Researcher: The target is UPF0146 protein SAMN04488065_1324, from Halobacteria: MTAPRTDLADRLAAYDRLLEVGVGHRPEVAAALADAGATVTAIDVVDATVPDGVEFVRDDVVARRDAIEGGASPPEHYRVDAVYGLNLPAELQRPVLDVARAVGADFLFTTLGFEEPVVPVERESVGRETLYVARSR

The starting design is an antibody Fv: VH: QVQLVQSGAEVKKPGASVKVSCKAFGPISWNDAIHWVRQAPGQGLEWVGWIKAGDGKTNYAQKFQGRVTMTRDTSISTAYMELSRLRSDDTAVYYCARVSRYDGGMDIWGQGTMVTVSS VL: DIQMTQSPSSVSASVGDRVTIACRASESVGFYYNWYQQRPGKAPQLLIYAADDLHSGVPSRFSGSGSGTDFTLTINSLQPEDFATYYCQQQYNGSITFGGGTKLEIK

A model of the two together, with the target as the first chain:
């Protein structure tokens, strides 16, 4: 894990159960959270390898949001305290926010910087990163 | 792997428009952004704008707002940049470049398209 | 817009030297900046993203450091193929700007 992401893992460790959306090939934050004692599930639309201690589920969060809005019960791995995305594209911000609200979870994300957030958020500085936070009620 | 191939050089008169194409070969994720960057002869790099491959959302540098239009045609994996009301200081090489959601940098560049604006 | 100021504008150095190129942002950009190399007549190439992560295939003699407003690109043990112009570029909060470039001339 690079030095910039150690602070992010420490910040996210405030939550006991987390879902990472769009883990891709970079499960280092999820691994650090699991090592710190959190329950972490990572999802992506493509298969990914994750270290022991992290559960991976191949899942499309947009399709999942639609199913939940249509009355389906969320799977167990969506029943979390926080949903987070790292370098999350703007197109996924609204769908993931909808899922987080449906399950009563906070939504936290970082971006690549060139896109402004398209959903209502608070900003936090976490190490050298900007973390956007949409809290549940 | 992804490769970006741009349309050929253009010579235009002041007041005209130019449309440069950027065709992607290989997998382009709908989450990727195509950036356009120009470079006047002997000068540095200048960002023009970006377009998202998937939904076509755009963001333009303020300097070009009102004169640039970026579009894409997903059926042929091609992005376009059109610059209107050309003037001599628009003479530059225009590059397209991909930014992937994982790396954040412009990691794949087209070969560049020279646009010359002269009377 | 966030202004990026690069220095020096040019530098002449010998093979084997250590070269440092500086970039300063007019306001903090955190780690949301990248470095590019452009060889004469070629498109730019990504060297470093997210402040200090080397892009795939970039030799380990290249490194980035700094955050916030002051950043450096370091080339250890300069090689003949490193003759090029180098650009920093920030992408903080929807703003995208390049530095003016640093031309590296190798003797």
């Amino acid at each position: 894990m690079t030095a910039p992401r150690t602070d992010l893992a420490d910040r996210l460790a405030a939550y006991d159960r987390l879902l990472e959306v769009g883990v891709g090939h970079r499960p280092e934050v999820a691994a650090a959270l699991a090592d710190a004692g959190a329950t972490v599930t990572a999802i992506d639309v493509v298969d990914a390898t994750v270290p022991d201690g992290v559960e991976f589920v191949r899942d499309d969060v947009v399709a999942r949001r639609d199913a939940i809005e249509g009355g389906a019960s969320p799977p167990e791995h969506y029943r979390v305290d926080a949903v987070y995305g790292l370098n999350l594209p703007a197109e996924l911000q609204r769908p993931v926010l909808d899922v987080a609200r449906a399950v009563g979870a906070d939504f936290l994300f970082t971006t690549l910087g060139f896109e402004e957030p398209v959903v209502p958020v608070e900003r936090e500085s976490v190490g050298r990163e900007t973390l956007y936070v949409a809290r549940s009620r | 792997q992804v490769q970006l191939v741009q349309s050929g050089a253009e010579v235009k008169k002041p007041g005209a428009s130019v449309k440069v194409s950027c065709k992607a070969f290989g997998p382009i994720s709908w989450n990727d952004a195509i950036h356009w960057v120009r470079q006047a002869p002997g000068q540095g790099l200048e960002w023009v704008g970006w377009i998202k491959a998937g939904d076509g959302k755009t963001n333009y540098a303020q300097k070009f707002q009102g004169r640039v239009t970026m579009t894409r045609d997903t059926s042929i994996s091609t992005a376009y940049m059109e610059l209107s009301r050309l003037r001599s200081d628009d003479t530059a090489v225009y590059y397209c470049a991909r930014v992937s959601r994982y790396d954040g940098g412009m990691d794949i560049w087209g070969q560049g398209t020279m646009v010359t604006v002269s009377s | 817009d966030i202004q990026m100021t690069q220095s020096p504008s040019s530098v002449s150095a010998s093979v084997g030297d250590r070269v440092t190129i500086a970039c300063r942002a007019s306001e903090s950009v955190g780690f949301y900046y990248n470095w590019y190399q452009q060889r004469p007549g070629k498109a730019p190439q990504l060297l470093i993203y997210a402040a200090d992560d080397l892009h795939s295939g970039v030799p380990s003699r290249f490194s980035g450091s700094g955050s916030g407003t002051d950043f450096t690109l370091t080339i250890n043990s300069l090689q003949p193929e490193d003759f090029a112009t180098y650009y920093c570029q920030q992408q903080y909060n929807g703003s995208i700007t390049f530095g003016g470039g640093t031309k590296l001339e190798i003797k």

How does it sit?

Modeller: Every structure here is a prediction, and each outcome is inferred from those structures without any measurement. H: and L: mark the binder's heavy and light chains, each numbered sequentially; unprefixed residues are the target's.

The binder surrounds Phe114, on a target loop, with H:Ala33, H:His35, H:Trp50, H:Val99, L:Gln91 and L:Ile96. CDR-L3 hydrogen-bonds to that loop's backbone, while CDR-L1 lies against Arg128 and Glu129. CDR-H2 faces Glu91 and Glu115, and CDR-H3 reaches Gly24, Arg26 and Asp44.

Researcher: With that as the current lead, what does H:Trp50Val do?

Modeller: It is predicted to bind far more weakly. The CDR-H2 tryptophan rests against Phe114 and Glu115, and with valine no reliable pose emerges. A small branched side chain probably cannot replace that broad aromatic face.

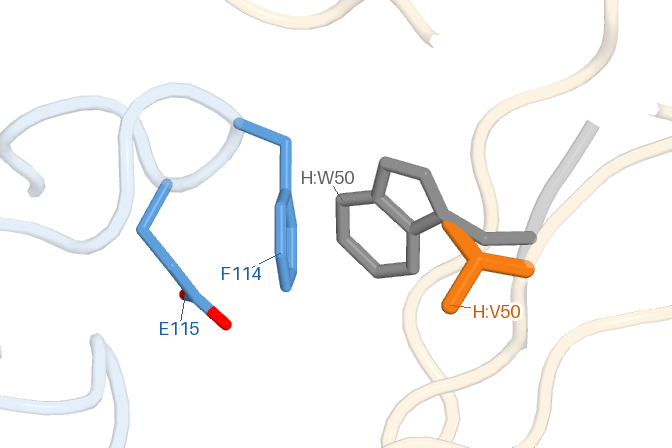
H:Trp50Val beside Phe114 and Glu115, with the old side chain gray, the new one orange and target residues blue. Throughout, dashed lines are the polar contacts of just the one model drawn; the discussion ignores those that don't recur across predictions.

Researcher: What about H:Arg101Tyr, in CDR-H3?

Modeller: Predicted binding is about the same, so arginine stays. Its salt bridge to Asp44 goes, as does the one between H:Asp103 and Arg26, but tyrosine settles against Pro89. The packing may offset the lost charge pairs.

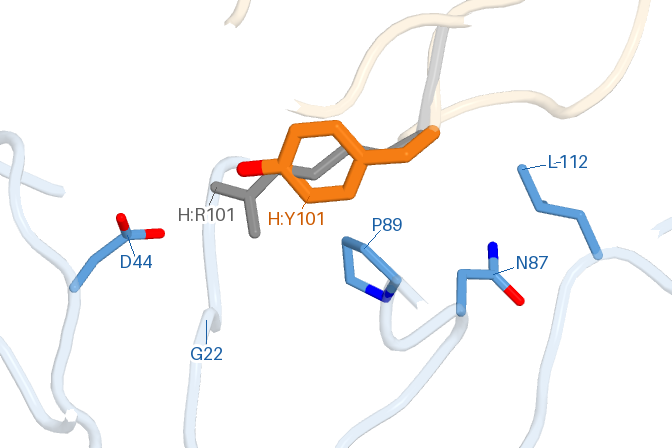
H:Arg101Tyr with Asp44 and Pro89.

Researcher: And next door, H:Tyr102Gly?

Modeller: That design is far less likely to bind, by the model. The ring lies against Gly24, and the variant cannot be placed with confidence. Glycine removes that surface and may also loosen CDR-H3.

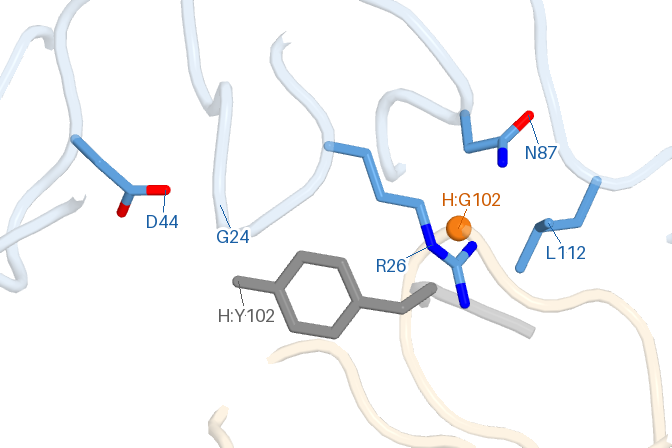
H:Tyr102Gly laid onto the earlier pose, near Gly24, Arg26 and Asp44.

Researcher: How does H:Val99Trp fare?

Modeller: It is predicted to bind much more weakly. This CDR-H3 valine touches Phe114, whereas tryptophan yields no dependable pose. The pocket probably lacks room for so large a ring.

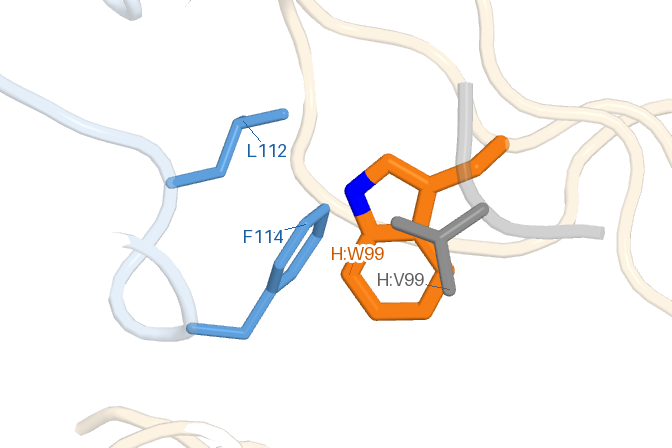
H:Val99Trp with Leu112 and Phe114.

Researcher: The next step is L:Gly94Phe, in CDR-L3.

Modeller: This is predicted to bind far more tightly and becomes the current lead. The backbone hydrogen bond to Gly113 survives, and the new ring spreads over Glu115, Glu116 and Pro117. Elsewhere, L:Gly30 gains a backbone hydrogen bond to Arg128, which loses its L:Asp52 salt bridge and L:Ser67 contact, and L:Phe31 leaves Pro4. Covering surface that glycine cannot reach seems to outweigh those losses.

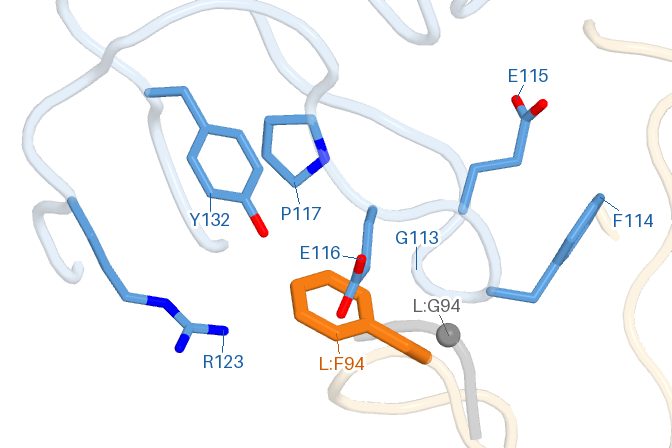
L:Gly94Phe with Gly113, Glu115, Glu116 and Pro117.

Researcher: In the same loop, what about L:Gln91Ser?

Modeller: By the model, it is much less likely to bind. Glutamine hydrogen-bonds to the Leu112 backbone, presses against Phe114 and pairs with it backbone to backbone. Serine gives no convincing pose; although polar, it is probably too short to do the same work.

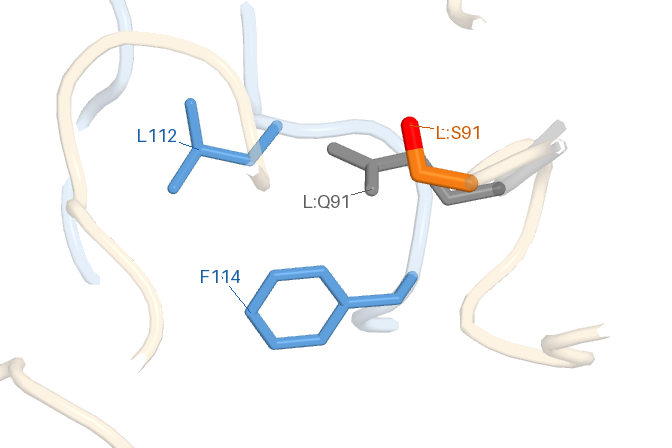
L:Gln91Ser laid onto the earlier pose, beside Leu112 and Phe114.

Researcher: And L:Asn93Gly?

Modeller: The variant is predicted to bind far more weakly. In the current lead, this asparagine hydrogen-bonds to Arg123, while glycine only grazes Phe114. L:Phe94 gains contact with Phe114 but loses its backbone bond to Gly113, and packing is lost between H:Ala33 and Phe114 and between H:Lys52 and Glu115. Asparagine may therefore help hold CDR-L3 in position.

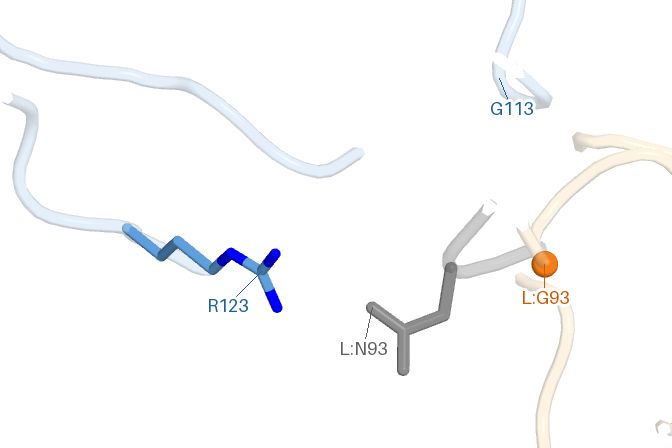
L:Asn93Gly with Gly113 and Arg123.

Researcher: What happens with L:Tyr32Phe, in CDR-L1?

Modeller: It is less likely to bind, by the model. The ring still meets Leu112 and Gly113, but loses the Glu129 contact and the hydrogen bond to the Thr130 backbone. L:Phe31 also loses its backbone bond to Arg128, though it regains Pro4, and H:Tyr102 gains a hydrogen bond to Asp44. The hydroxyl seems to anchor CDR-L1.

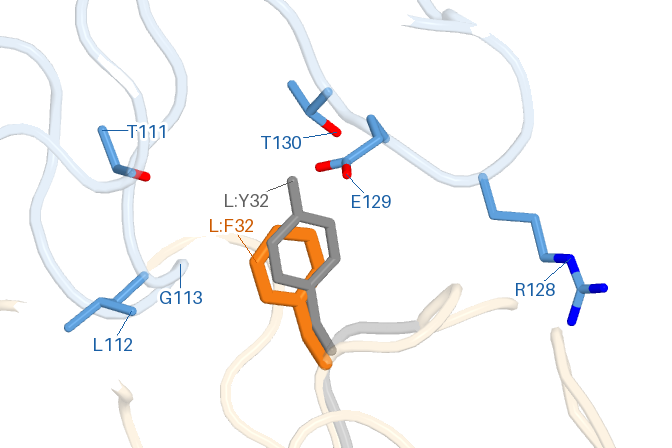
L:Tyr32Phe with Leu112, Gly113, Glu129 and Thr130.

Researcher: How about H:His35Leu, in CDR-H1?

Modeller: The model finds it about as likely to bind, and the edit is not kept. Histidine touches Phe114, while leucine makes no lasting target contact. This part of the pocket apparently contributes little.

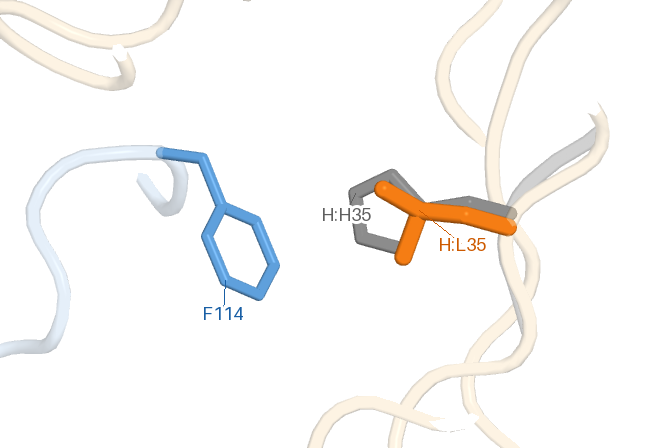
H:His35Leu beside Phe114.

Researcher: What does L:Tyr33Trp do?

Modeller: It is predicted to bind more weakly. The CDR-L1 tyrosine only brushes Arg128, and tryptophan has no consistent partner. Arg128 trades its bond with L:Gly30 for renewed contacts with L:Asp52 and L:Ser67, and H:Asn31 meets Glu91. These shifts do not clearly explain the decline.

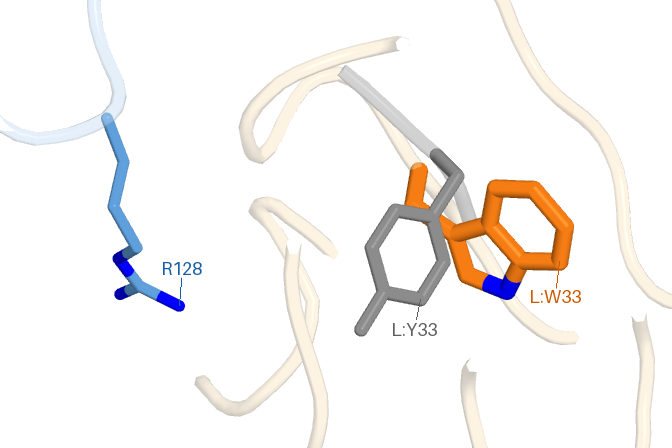
L:Tyr33Trp near Arg128.

Researcher: And H:Arg101Lys?

Modeller: Predicted binding hardly changes, so arginine remains. Both side chains lie against Pro89, but lysine swaps the Asp44 salt bridge for a hydrogen bond to the Gly22 backbone. That bridge again looks replaceable.

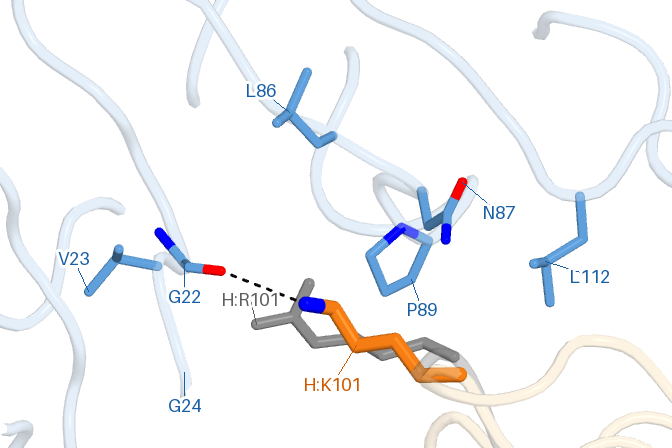
H:Arg101Lys with Gly22 and Pro89.

Researcher: In CDR-H2, what about H:Lys57Tyr?

Modeller: It is about equally likely to bind, by the model, and the current lead stands. Lysine skims Val118, tyrosine finds no stable contact, and H:Lys52 stops packing against Glu115. The position seems too peripheral to matter much.

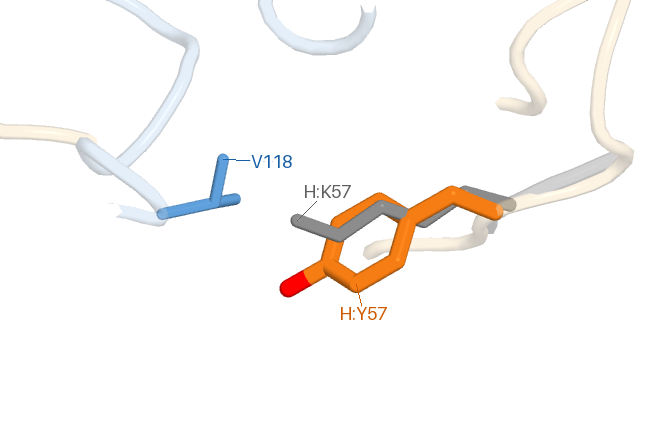
H:Lys57Tyr near Val118.

Researcher: The next step is H:Asp55Ser, in that same loop.

Modeller: It is predicted to bind more tightly and is carried forward. Aspartate puts a negative charge near Glu91, whereas neutral serine touches that helix residue and hydrogen-bonds to it. H:Trp30 now reaches Glu91 and Leu92, and H:Tyr102 meets Arg26. Relieving the repulsion probably lets the heavy chain settle closer.

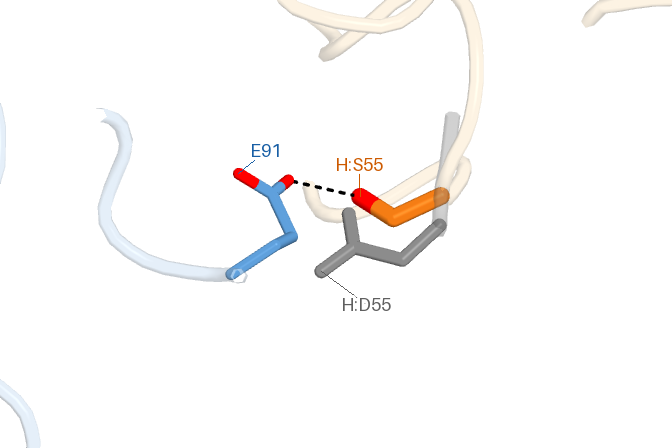
H:Asp55Ser beside Glu91.

Researcher: What does H:Tyr102Gly do on this background?

Modeller: Again the design is far less likely to bind, by the model. Tyrosine here covers Gly24, His25 and Arg26, with a backbone hydrogen bond to Arg26, and glycine leaves no trustworthy pose. The gains elsewhere apparently cannot make up for this ring.

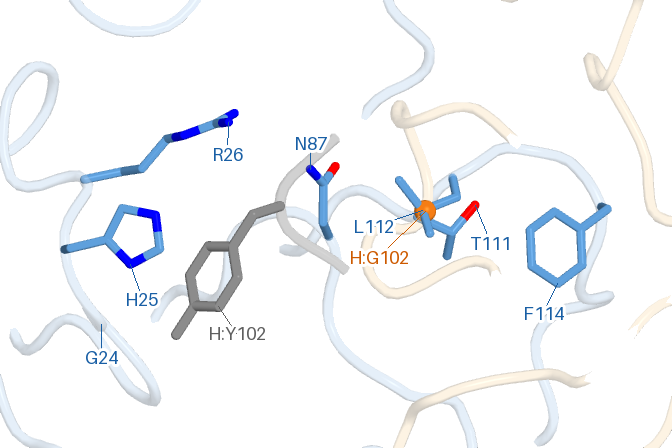
H:Tyr102Gly laid onto the earlier pose, near Gly24, His25 and Arg26.

Researcher: And L:Phe31Ala, in CDR-L1?

Modeller: By the model, it is more likely to bind, making it the current lead. Alanine gives up Pro4 and Glu129 but keeps the packing and backbone bond with Arg128. Across the interface, H:Tyr102 stops leaning on Arg26, gains packing and a hydrogen bond with Asp44, and bonds through its backbone to Asn87. Less bulk at this edge may let CDR-H3 seat better.

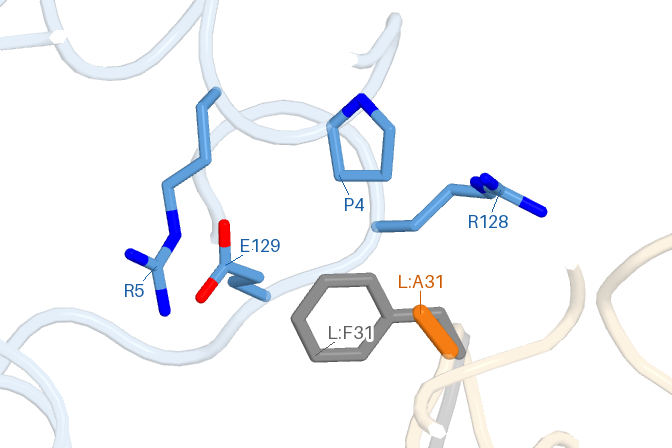
L:Phe31Ala with Pro4, Arg128 and Glu129.

Researcher: How does L:Gln91Met fare?

Modeller: It is predicted to bind far more weakly. Methionine keeps the packing and backbone pairing with Phe114 but loses the hydrogen bond to Leu112, and H:Tyr102 no longer rests against Asp44. Together with serine, this suggests the position needs both reach and a polar tip.

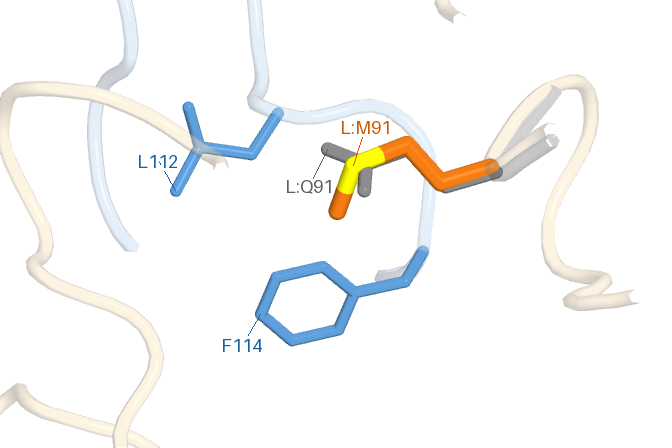
L:Gln91Met with Leu112 and Phe114.

Researcher: What about H:Arg101Tyr on the current lead?

Modeller: Here it is predicted to bind more weakly. Arginine now only contacts Pro89; tyrosine keeps that, adds Leu112 and hydrogen-bonds to Glu115. However, H:Tyr102 loses its Asp44 packing and Asn87 bond, and H:Asp103 loses a hydrogen bond to His25. The earlier neutral edit may now be costly because it disturbs better-seated neighbours.

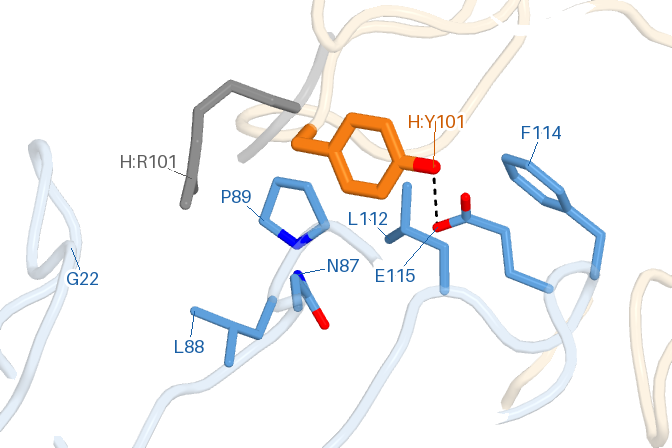
H:Arg101Tyr with Asn87, Pro89, Leu112 and Glu115.

Researcher: Which design is best overall?

Modeller: The one carrying L:Gly94Phe, H:Asp55Ser and L:Phe31Ala. It is predicted to bind far more tightly than the start, with a confidently modelled interface. Its sequence is: VH: QVQLVQSGAEVKKPGASVKVSCKAFGPISWNDAIHWVRQAPGQGLEWVGWIKAGSGKTNYAQKFQGRVTMTRDTSISTAYMELSRLRSDDTAVYYCARVSRYDGGMDIWGQGTMVTVSS VL: DIQMTQSPSSVSASVGDRVTIACRASESVGAYYNWYQQRPGKAPQLLIYAADDLHSGVPSRFSGSGSGTDFTLTINSLQPEDFATYYCQQQYNFSITFGGGTKLEIK

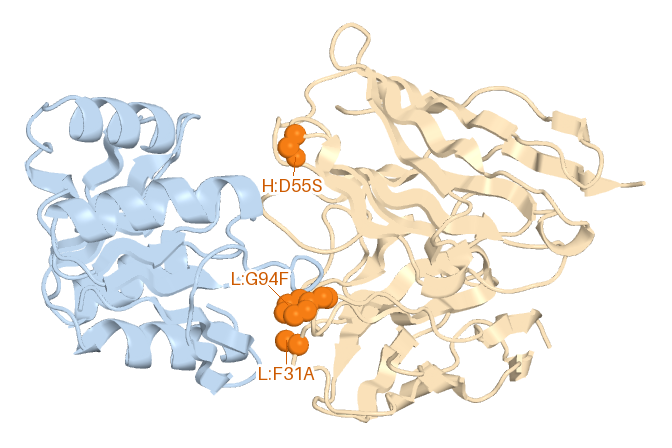
The whole final complex, with the target pale blue, the binder pale orange and the side chains changed from the start as orange spheres.

Researcher: So what does this target want from a binder?

Modeller: The predictions favor a fitted pocket around Phe114, with a broad aromatic at H:Trp50 and a compact hydrophobic side chain at H:Val99. They also favor rings at L:Phe94, over Glu115 to Pro117, and at H:Tyr102, against Gly24 and His25. Polar groups should reach their partners: the L:Gln91 amide to the Leu112 backbone, the L:Tyr32 hydroxyl to the Thr130 backbone, and L:Asn93 to Arg123. Small, neutral side chains do well at H:Ser55 and L:Ala31, while H:His35 and H:Lys57 tolerate the replacements tried.

They argue against negative charge beside Glu91, extra bulk at H:Val99 or L:Tyr33, and glycine in place of H:Tyr102 or L:Asn93. Added contacts at H:Arg101 are also best avoided when they cost the rest of CDR-H3 its fit.